A binder for this site on Replication factor A protein 3 from Ditylum brightwellii must cover aliphatic and aromatic side chains while accommodating the charged groups around them. Burying nonpolar surface is generally favorable, whereas stripping water from an unpaired charge is costly. Every structure and outcome here is computed, and none rests on a binding measurement.

Target sequence: MSQQQEDGEYPRLNSKMIQTDHSHIGSIISVIGSVVSNDGSVVTLRCADGGNARIAVDPSFDTQAGSVVEIVGLLESDRSVQHFVTREIGSDFDMEVYNSMLVDVHHNPKFAEYF

Starting binder, a 69-residue minibinder: SEERRRKIRANIKRLERKLEKLDRDFDEVKEELREEGGDPSEEEHLNKVQEVFRKLFRQRIAHLRKLLQ

Predicted structure:
Amino acid sequence: MSQQQEDGEYPRLNSKMIQTDHSHIGSIISVIGSVVSNDGSVVTLRCADGGNARIAVDPSFDTQAGSVVEIVGLLESDRSVQHFVTREIGSDFDMEVYNSMLVDVHHNPKFAEYF
Amino acid sequence: SEERRRKIRANIKRLERKLEKLDRDFDEVKEELREEGGDPSEEEHLNKVQEVFRKLFRQRIAHLRKLLQ
């Protein structure tokens, strides 16, 4: 995919939002989580809320299990995410605090641009 | 290419400005919380949130800087 998608900011979703949000189907989203497994075509990502997301990848995807990453990709109608970009985050990332922002705090207008 | 490098430099500057704005935005919200007599645990939570976003912006900036090397 293009460098424009590498550079963009996209709506941030956790696993519950991926499974239930109708408004982002067909849109590019961002999801942060730890890589659980990769079977060569599907990566299972453990998201910040503790649920799983399915990331459709091509064989060149090489992020190892246990890595905390941000995935930018297309939310499909089957609730999988078609991979475009991986951004490395690091293992010391506070998932619980991040998820609290997705759920509770993002309604403050001052913080809207960060989500 | 030269155009790609220009875009990367522009993106770094954009992210640096967002980092500065983030700090200002959080300072304003914390001051409002103090004026309203807010619970110290709420400010502590905001500090943790701020640090999460700082890490995300800093990681992006570091990555982009490596591409220019």
């Amino acid at each position: 995919m293009s460098q424009q998608q590498e550079d963009g900011e996209y709506p941030r979703l956790n696993s519950k939002m991926i499974q239930t949000d109708h408004s982002h189907i067909g849109s590019i989203i961002s999801v942060i989580g730890s890589v659980v497994s990769n079977d060569g075509s599907v990566v299972t990502l453990r998201c910040a809320d503790g649920g799983n997301a399915r990331i459709a990848v091509d064989p060149s995807f090489d992020t190892q299990a246990g890595s905390v990453v941000e995935i930018v990709g297309l939310l499909e109608s089957d609730r999988s995410v078609q991979h475009f970009v991986t951004r490395e985050i690091g293992s010391d990332f506070d998932m619980e605090v991040y998820n609290s922002m997705l759920v509770d705090v993002h309604h403050n207008p001052k913080f809207a641009e960060y989500f | 290419s030269e155009e790609r490098r220009r875009k990367i430099r522009a993106n770094i500057k954009r992210l640096e400005r967002k980092l500065e704005k983030l700090d200002r935005d959080f300072d304003e919200v914390k001051e409002e919380l103090r004026e309203e007599g807010g619970d110290p645990s709420e400010e502590e939570h905001l500090n943790k949130v701020q640090e999460v976003f700082r890490k995300l912006f800093r990681q992006r900036i570091a990555h982009l800087r490596k591409l220019l090397q």

The binder meets the target through two helices. The first runs past target Phe111 and Tyr114, and the second crosses target Phe93, Val97, Tyr98 and Met101. Mutations always refer to the binder, and each variant is built on and compared with the best design so far.

## Variant 1: position 45

The mutation p.His45Phe is predicted to be advantageous. In the second helix, histidine hydrogen-bonds to target Ser100, whereas phenylalanine packs against Ser100 and Val105. Added nonpolar contact probably outweighs the lost hydrogen bond and the loss of binder Val49's contact with target Val97. Phe45 is carried forward.

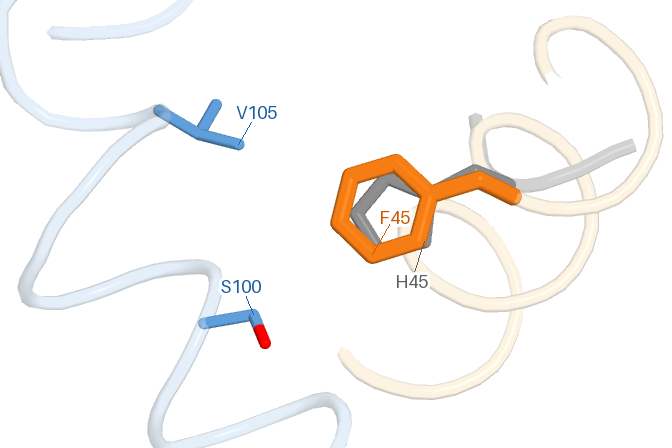
The p.His45Phe site with target Ser100 and Val105, showing the old side chain in gray, the new in orange and target residues in blue. Dashes in these pictures mark polar contacts in a single prediction; the text follows the consensus of the predictions, so the two can differ.

## Variant 2: position 55

With p.Lys55Leu, predicted affinity is essentially unchanged. The second-helix lysine forms a salt bridge with target Asp92, hydrogen-bonds to the Ile89 backbone and lies against Ile89 and Phe93. Leucine retains only the Phe93 contact, suggesting that the polar interactions bring little net gain. Lys55 stays.

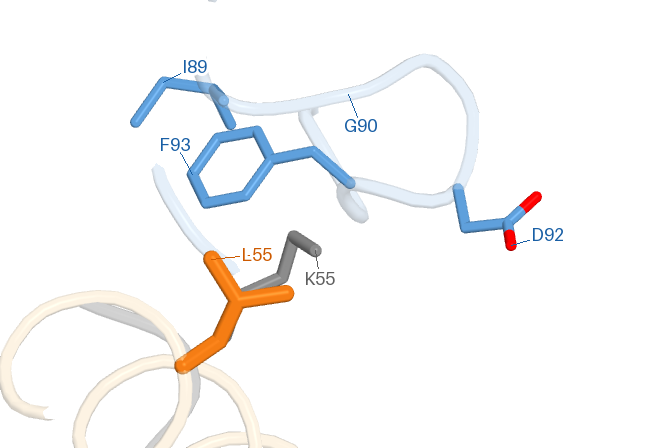
The p.Lys55Leu site with target Ile89, Asp92 and Phe93.

## Variant 3: positions 22 and 56

Together, p.Leu22Asp and p.Leu56Phe are predicted to be severely damaging. Leu22, in the first helix, normally rests on target Tyr114, and Leu56, in the second, on target Phe93 and Tyr98. The variant cannot be placed reliably on the target, so its contacts are unknown. A charge beside an aromatic ring and extra bulk at position 56 are both plausible causes. Neither mutation is kept.

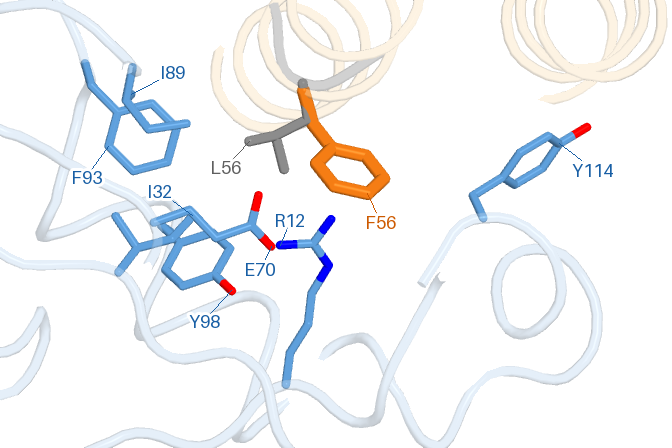
The p.Leu56Phe site, overlaid on the earlier design's pose, with target Ile32, Phe93 and Tyr98.

## Variant 4: position 56

The mutation p.Leu56Ile is expected to hurt. Isoleucine keeps leucine's contacts with target Phe93 and Tyr98 and adds Ile32. However, binder Gln59 loses its hydrogen bond to the target Ile89 backbone, and binder Arg60 approaches the like-charged target Arg12. Branching close to the backbone may shift how the helix sits. Leu56 remains.

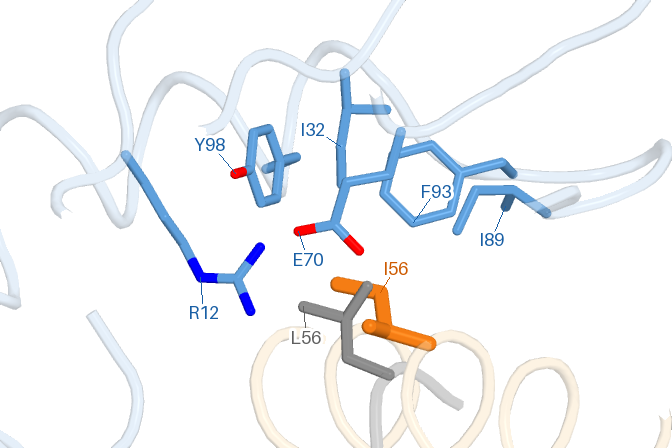
The p.Leu56Ile site with target Ile32, Phe93 and Tyr98.

## Variant 5: position 22

Predicted affinity falls with p.Leu22Phe. Both residues pack on target Tyr114 and make a backbone hydrogen bond with it, but binder Phe57 now loses Tyr114 and binder Phe53 loses target Met101. Although contacts form elsewhere, including with target Asp7, the larger ring may displace its neighbors. Leucine is retained.

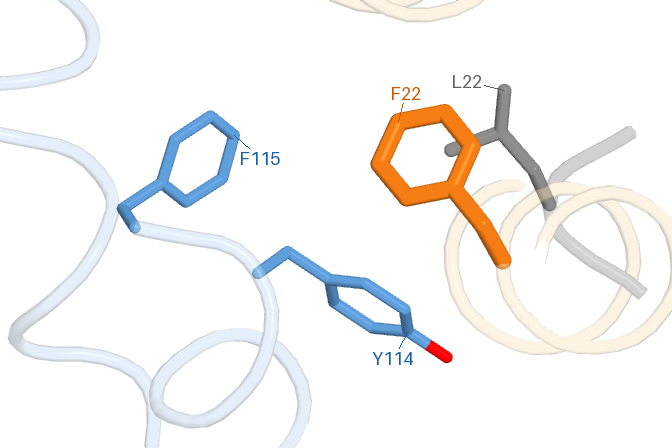
The p.Leu22Phe site with target Tyr114 and Phe115.

## Variant 6: position 32

The charge reversal p.Glu32Arg is predicted to be neutral. Glutamate in the first helix pairs with target Lys110, while arginine finds no lasting partner on the target. That salt bridge therefore seems dispensable, perhaps because water competes for both charges. The mutation is not adopted.

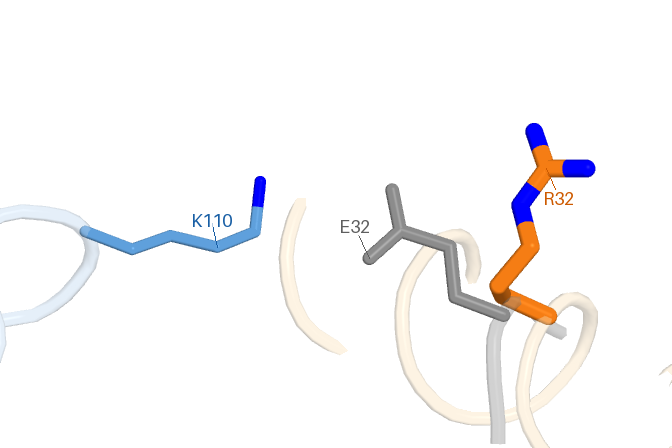
The p.Glu32Arg site with target Lys110.

## Variant 7: positions 21 and 52

Combining p.Lys21Arg with p.Val52Gln is predicted to be deleterious. In the first helix, arginine preserves lysine's salt bridge to target Glu113 but not its packing there. In the second, valine sits among target Phe93, Val97, Tyr98 and Met101; glutamine gives up Tyr98 and hydrogen-bonds to the Asp94 backbone. A polar amide in this hydrophobic cluster is the likelier problem, though neither mutation is tested alone. Both are dropped.

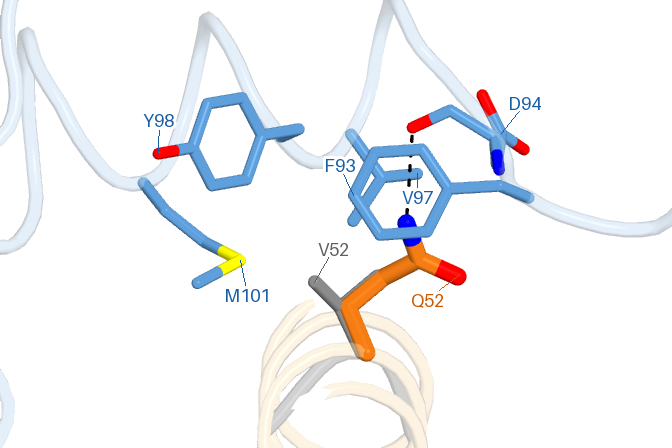
The p.Val52Gln site with target Phe93, Asp94, Val97, Tyr98 and Met101.

## Variant 8: position 57

For p.Phe57Gln, the predicted effect is harmful. The second-helix phenylalanine lies against target Tyr114, whereas glutamine makes no persistent target contact. With the other contacts unchanged, lost aromatic packing is the simplest explanation. Phe57 stays.

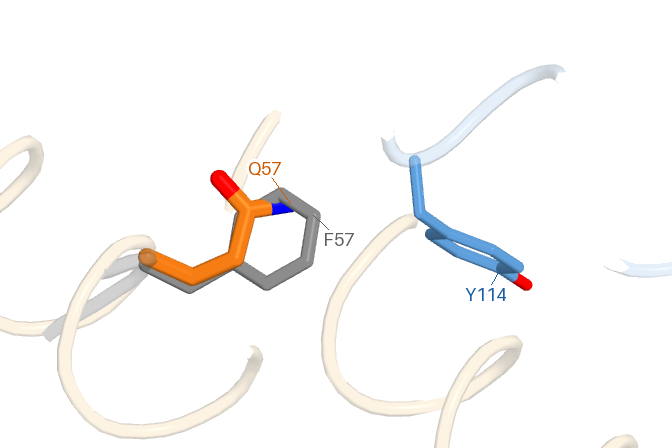
The p.Phe57Gln site with target Tyr114.

## Variant 9: positions 18 and 60

Predicted affinity falls sharply when p.Lys18Arg accompanies p.Arg60Tyr. In the first helix, Arg18 keeps lysine's hydrogen bond to the target Glu113 backbone and gains a salt bridge with Glu9. In the second, Tyr60 still packs on target Arg87 and removes a like-charge pairing, but forfeits arginine's hydrogen bonds to the target backbone at Asp7 and Gly8. Binder Lys21 also loses its backbone hydrogen bond with target Tyr114. These losses may explain the decline, but it cannot be assigned to either mutation, and both are discarded.

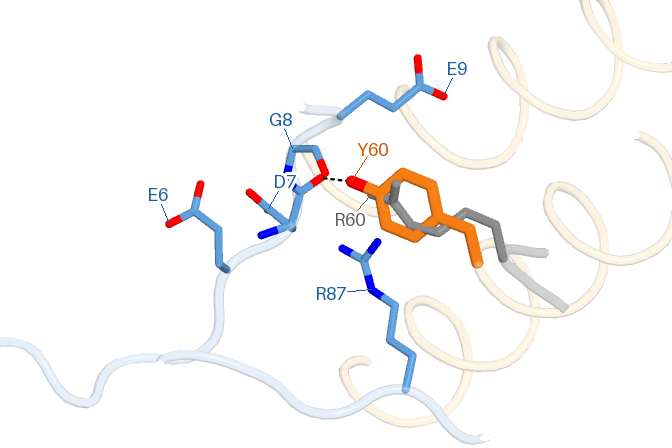
The p.Arg60Tyr site with target Asp7, Gly8 and Arg87.

## Variant 10: positions 59 and 63

The pair p.Gln59Ala and p.His63Tyr, late in the second helix, is predicted to be beneficial. Glutamine packs on target Ile89 and hydrogen-bonds to its backbone, while alanine only grazes target Arg87, Glu88 and Ile89. Tyrosine exchanges histidine's hydrogen bond with target Glu6 for packing on Val85 and Arg87. A broad ring over this strand, with a small residue one turn away, may fit more closely, although their separate contributions are unknown. Both are carried forward.

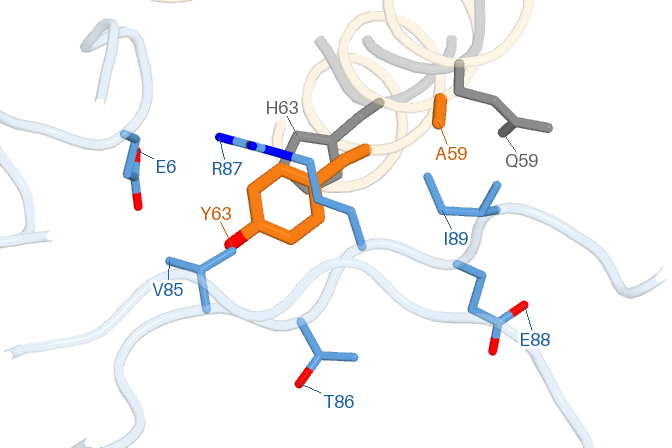
The p.Gln59Ala and p.His63Tyr sites with target Glu6, Val85, Arg87 and Ile89.

## Variant 11: position 56

The mutation p.Leu56Tyr is expected to hurt greatly. Tyrosine abandons leucine's partners, target Phe93 and Tyr98, for Arg12, Ile32, Glu70 and Ile89, hydrogen-bonding to Glu70. Binder Lys55 also loses target Phe93, and binder Tyr63 loses target Val85. Taken with the isoleucine result, this suggests a space that suits leucine's particular shape. Leu56 is kept.

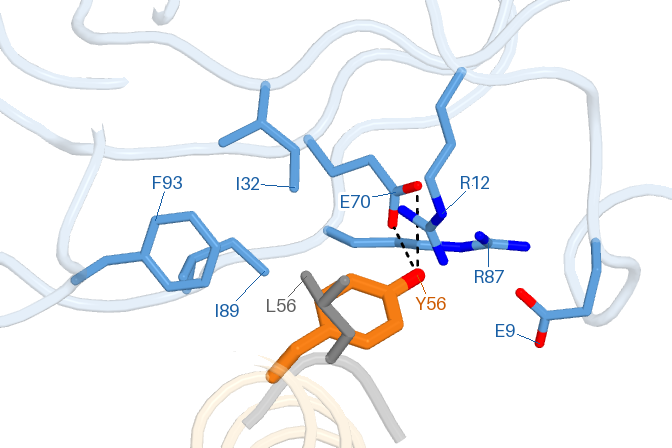
The p.Leu56Tyr site with target Arg12, Ile32, Glu70, Ile89 and Phe93.

## Variant 12: position 55

The conservative mutation p.Lys55Arg is predicted to be tolerated, without clear gain. Arginine maintains the salt bridge to target Asp92 and the packing on Phe93, while its hydrogen bond goes to the backbone of Ile89 instead of Asp92. Lysine, leucine and arginine all reach Phe93, which may explain their similar performance. Lysine remains.

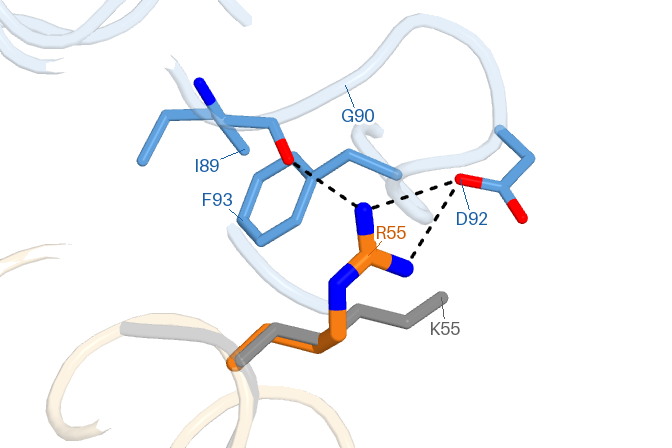
The p.Lys55Arg site with target Ile89, Asp92 and Phe93.

## Variant 13: positions 22 and 53

Introducing p.Leu22Phe with p.Phe53Trp is predicted to be damaging. Phe22 contacts target Tyr114, as leucine does. In the second helix, Trp53 keeps phenylalanine's contacts with target Met101 and Phe115 but loses Tyr114, and binder Lys18 no longer bonds to the target Glu113 backbone. Crowding is plausible, but Phe22 alone is unfavorable in variant 5, so tryptophan's share is unclear here. Neither is adopted.

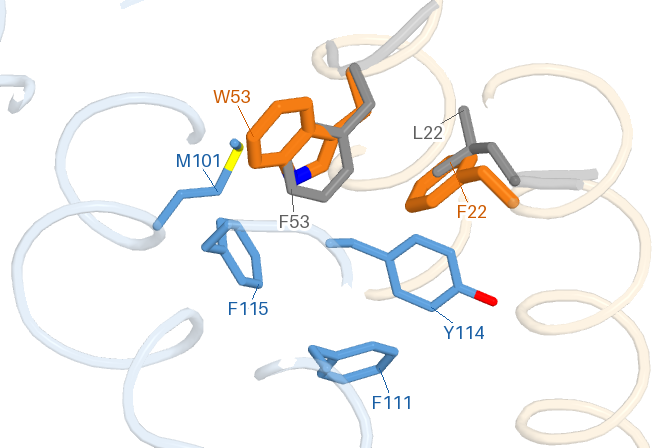
The p.Leu22Phe and p.Phe53Trp sites with target Met101, Tyr114 and Phe115.

## Variant 14: position 49

With p.Val49Met, predicted affinity rises. The second-helix valine touches only target Met101, whereas methionine also reaches Phe111. Binder Phe45 gains contact with target Val97 as well. The longer, flexible side chain probably fills space that valine leaves open. Met49 is carried forward.

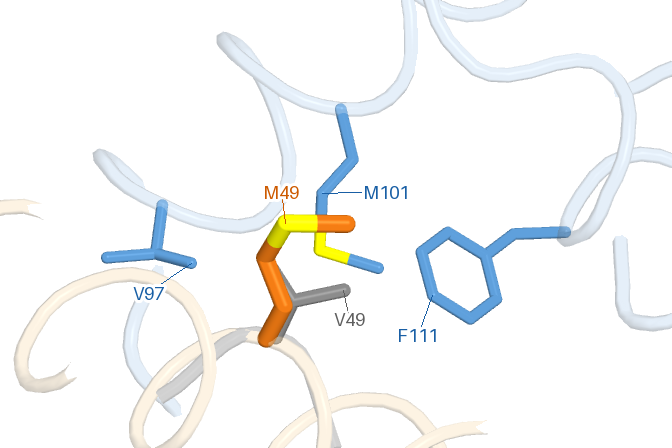
The p.Val49Met site with target Val97, Met101 and Phe111.

## Variant 15: position 53

On its own, p.Phe53Trp is predicted to be deleterious. Phenylalanine now contacts target Met101, Phe111, Tyr114 and Phe115, and tryptophan loses Phe111. Binder Lys21 also loses a hydrogen bond to target Tyr114, and salt bridges gained elsewhere do not compensate. The indole may be too large to settle into this cluster. Phe53 stays.

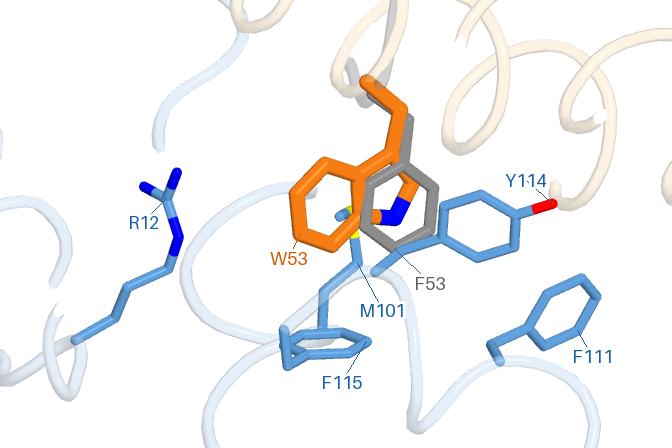
The p.Phe53Trp site with target Met101, Phe111, Tyr114 and Phe115.

## Variant 16: position 26

The mutation p.Phe26Asp is predicted to be very harmful. The first-helix phenylalanine packs on target Phe111, which aspartate scarcely reaches. Binder Leu22 picks up contact with Phe111, but binder Lys18 loses its bond to the target Glu113 backbone. Placing a carboxylate beside an aromatic ring probably costs both packing and hydration. Phe26 is retained.

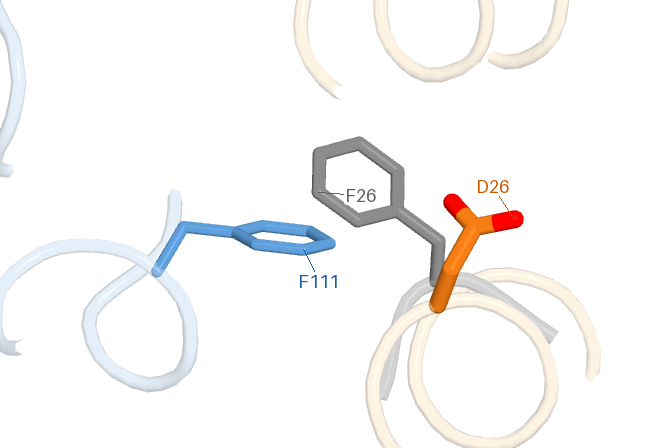
The p.Phe26Asp site with target Phe111.

## What the target wants from a binder

The best design overall is variant 14, carrying p.His45Phe, p.Val49Met, p.Gln59Ala and p.His63Tyr. Its interface is modelled with confidence, and its predicted binding is far better than that of the starting design.

Final binder: SEERRRKIRANIKRLERKLEKLDRDFDEVKEELREEGGDPSEEEFLNKMQEVFRKLFRARIAYLRKLLQ

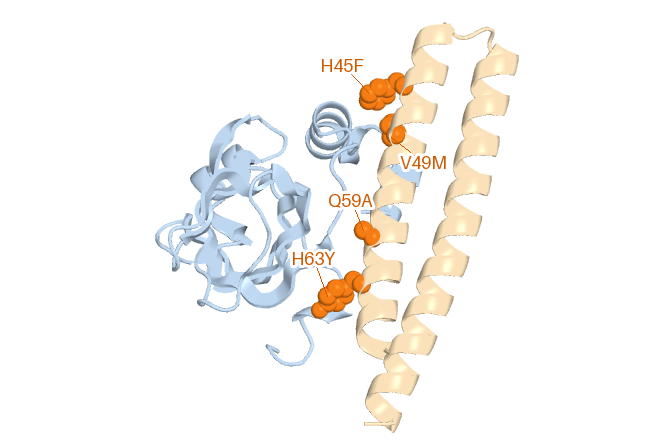
The final complex, with the target pale blue, the binder pale orange and side chains that differ from the start as orange spheres.

The predictions favor a closely fitted hydrophobic face. Around target Met101, Phe111, Tyr114 and Phe115, the binder does best with phenylalanine at 26, 53 and 57, leucine at 22 and the longer methionine at 49. Over target Phe93 and Tyr98, it favors compact aliphatic residues, Val52 and Leu56. Phenylalanine suits position 45, which ends up against target Val97, and Ala59 with Tyr63 is favored as a pair along target Val85, Arg87 and Ile89.

Charged positions vary. The salt bridges from binder positions 32 and 55 appear optional, while Arg60 is best left alone, although the evidence comes from a double mutant. The predictions argue against polar or charged replacements in the hydrophobic face, larger rings at 22, 53 or 56, and isoleucine at 56. Extra size appears useful only where there is room for it.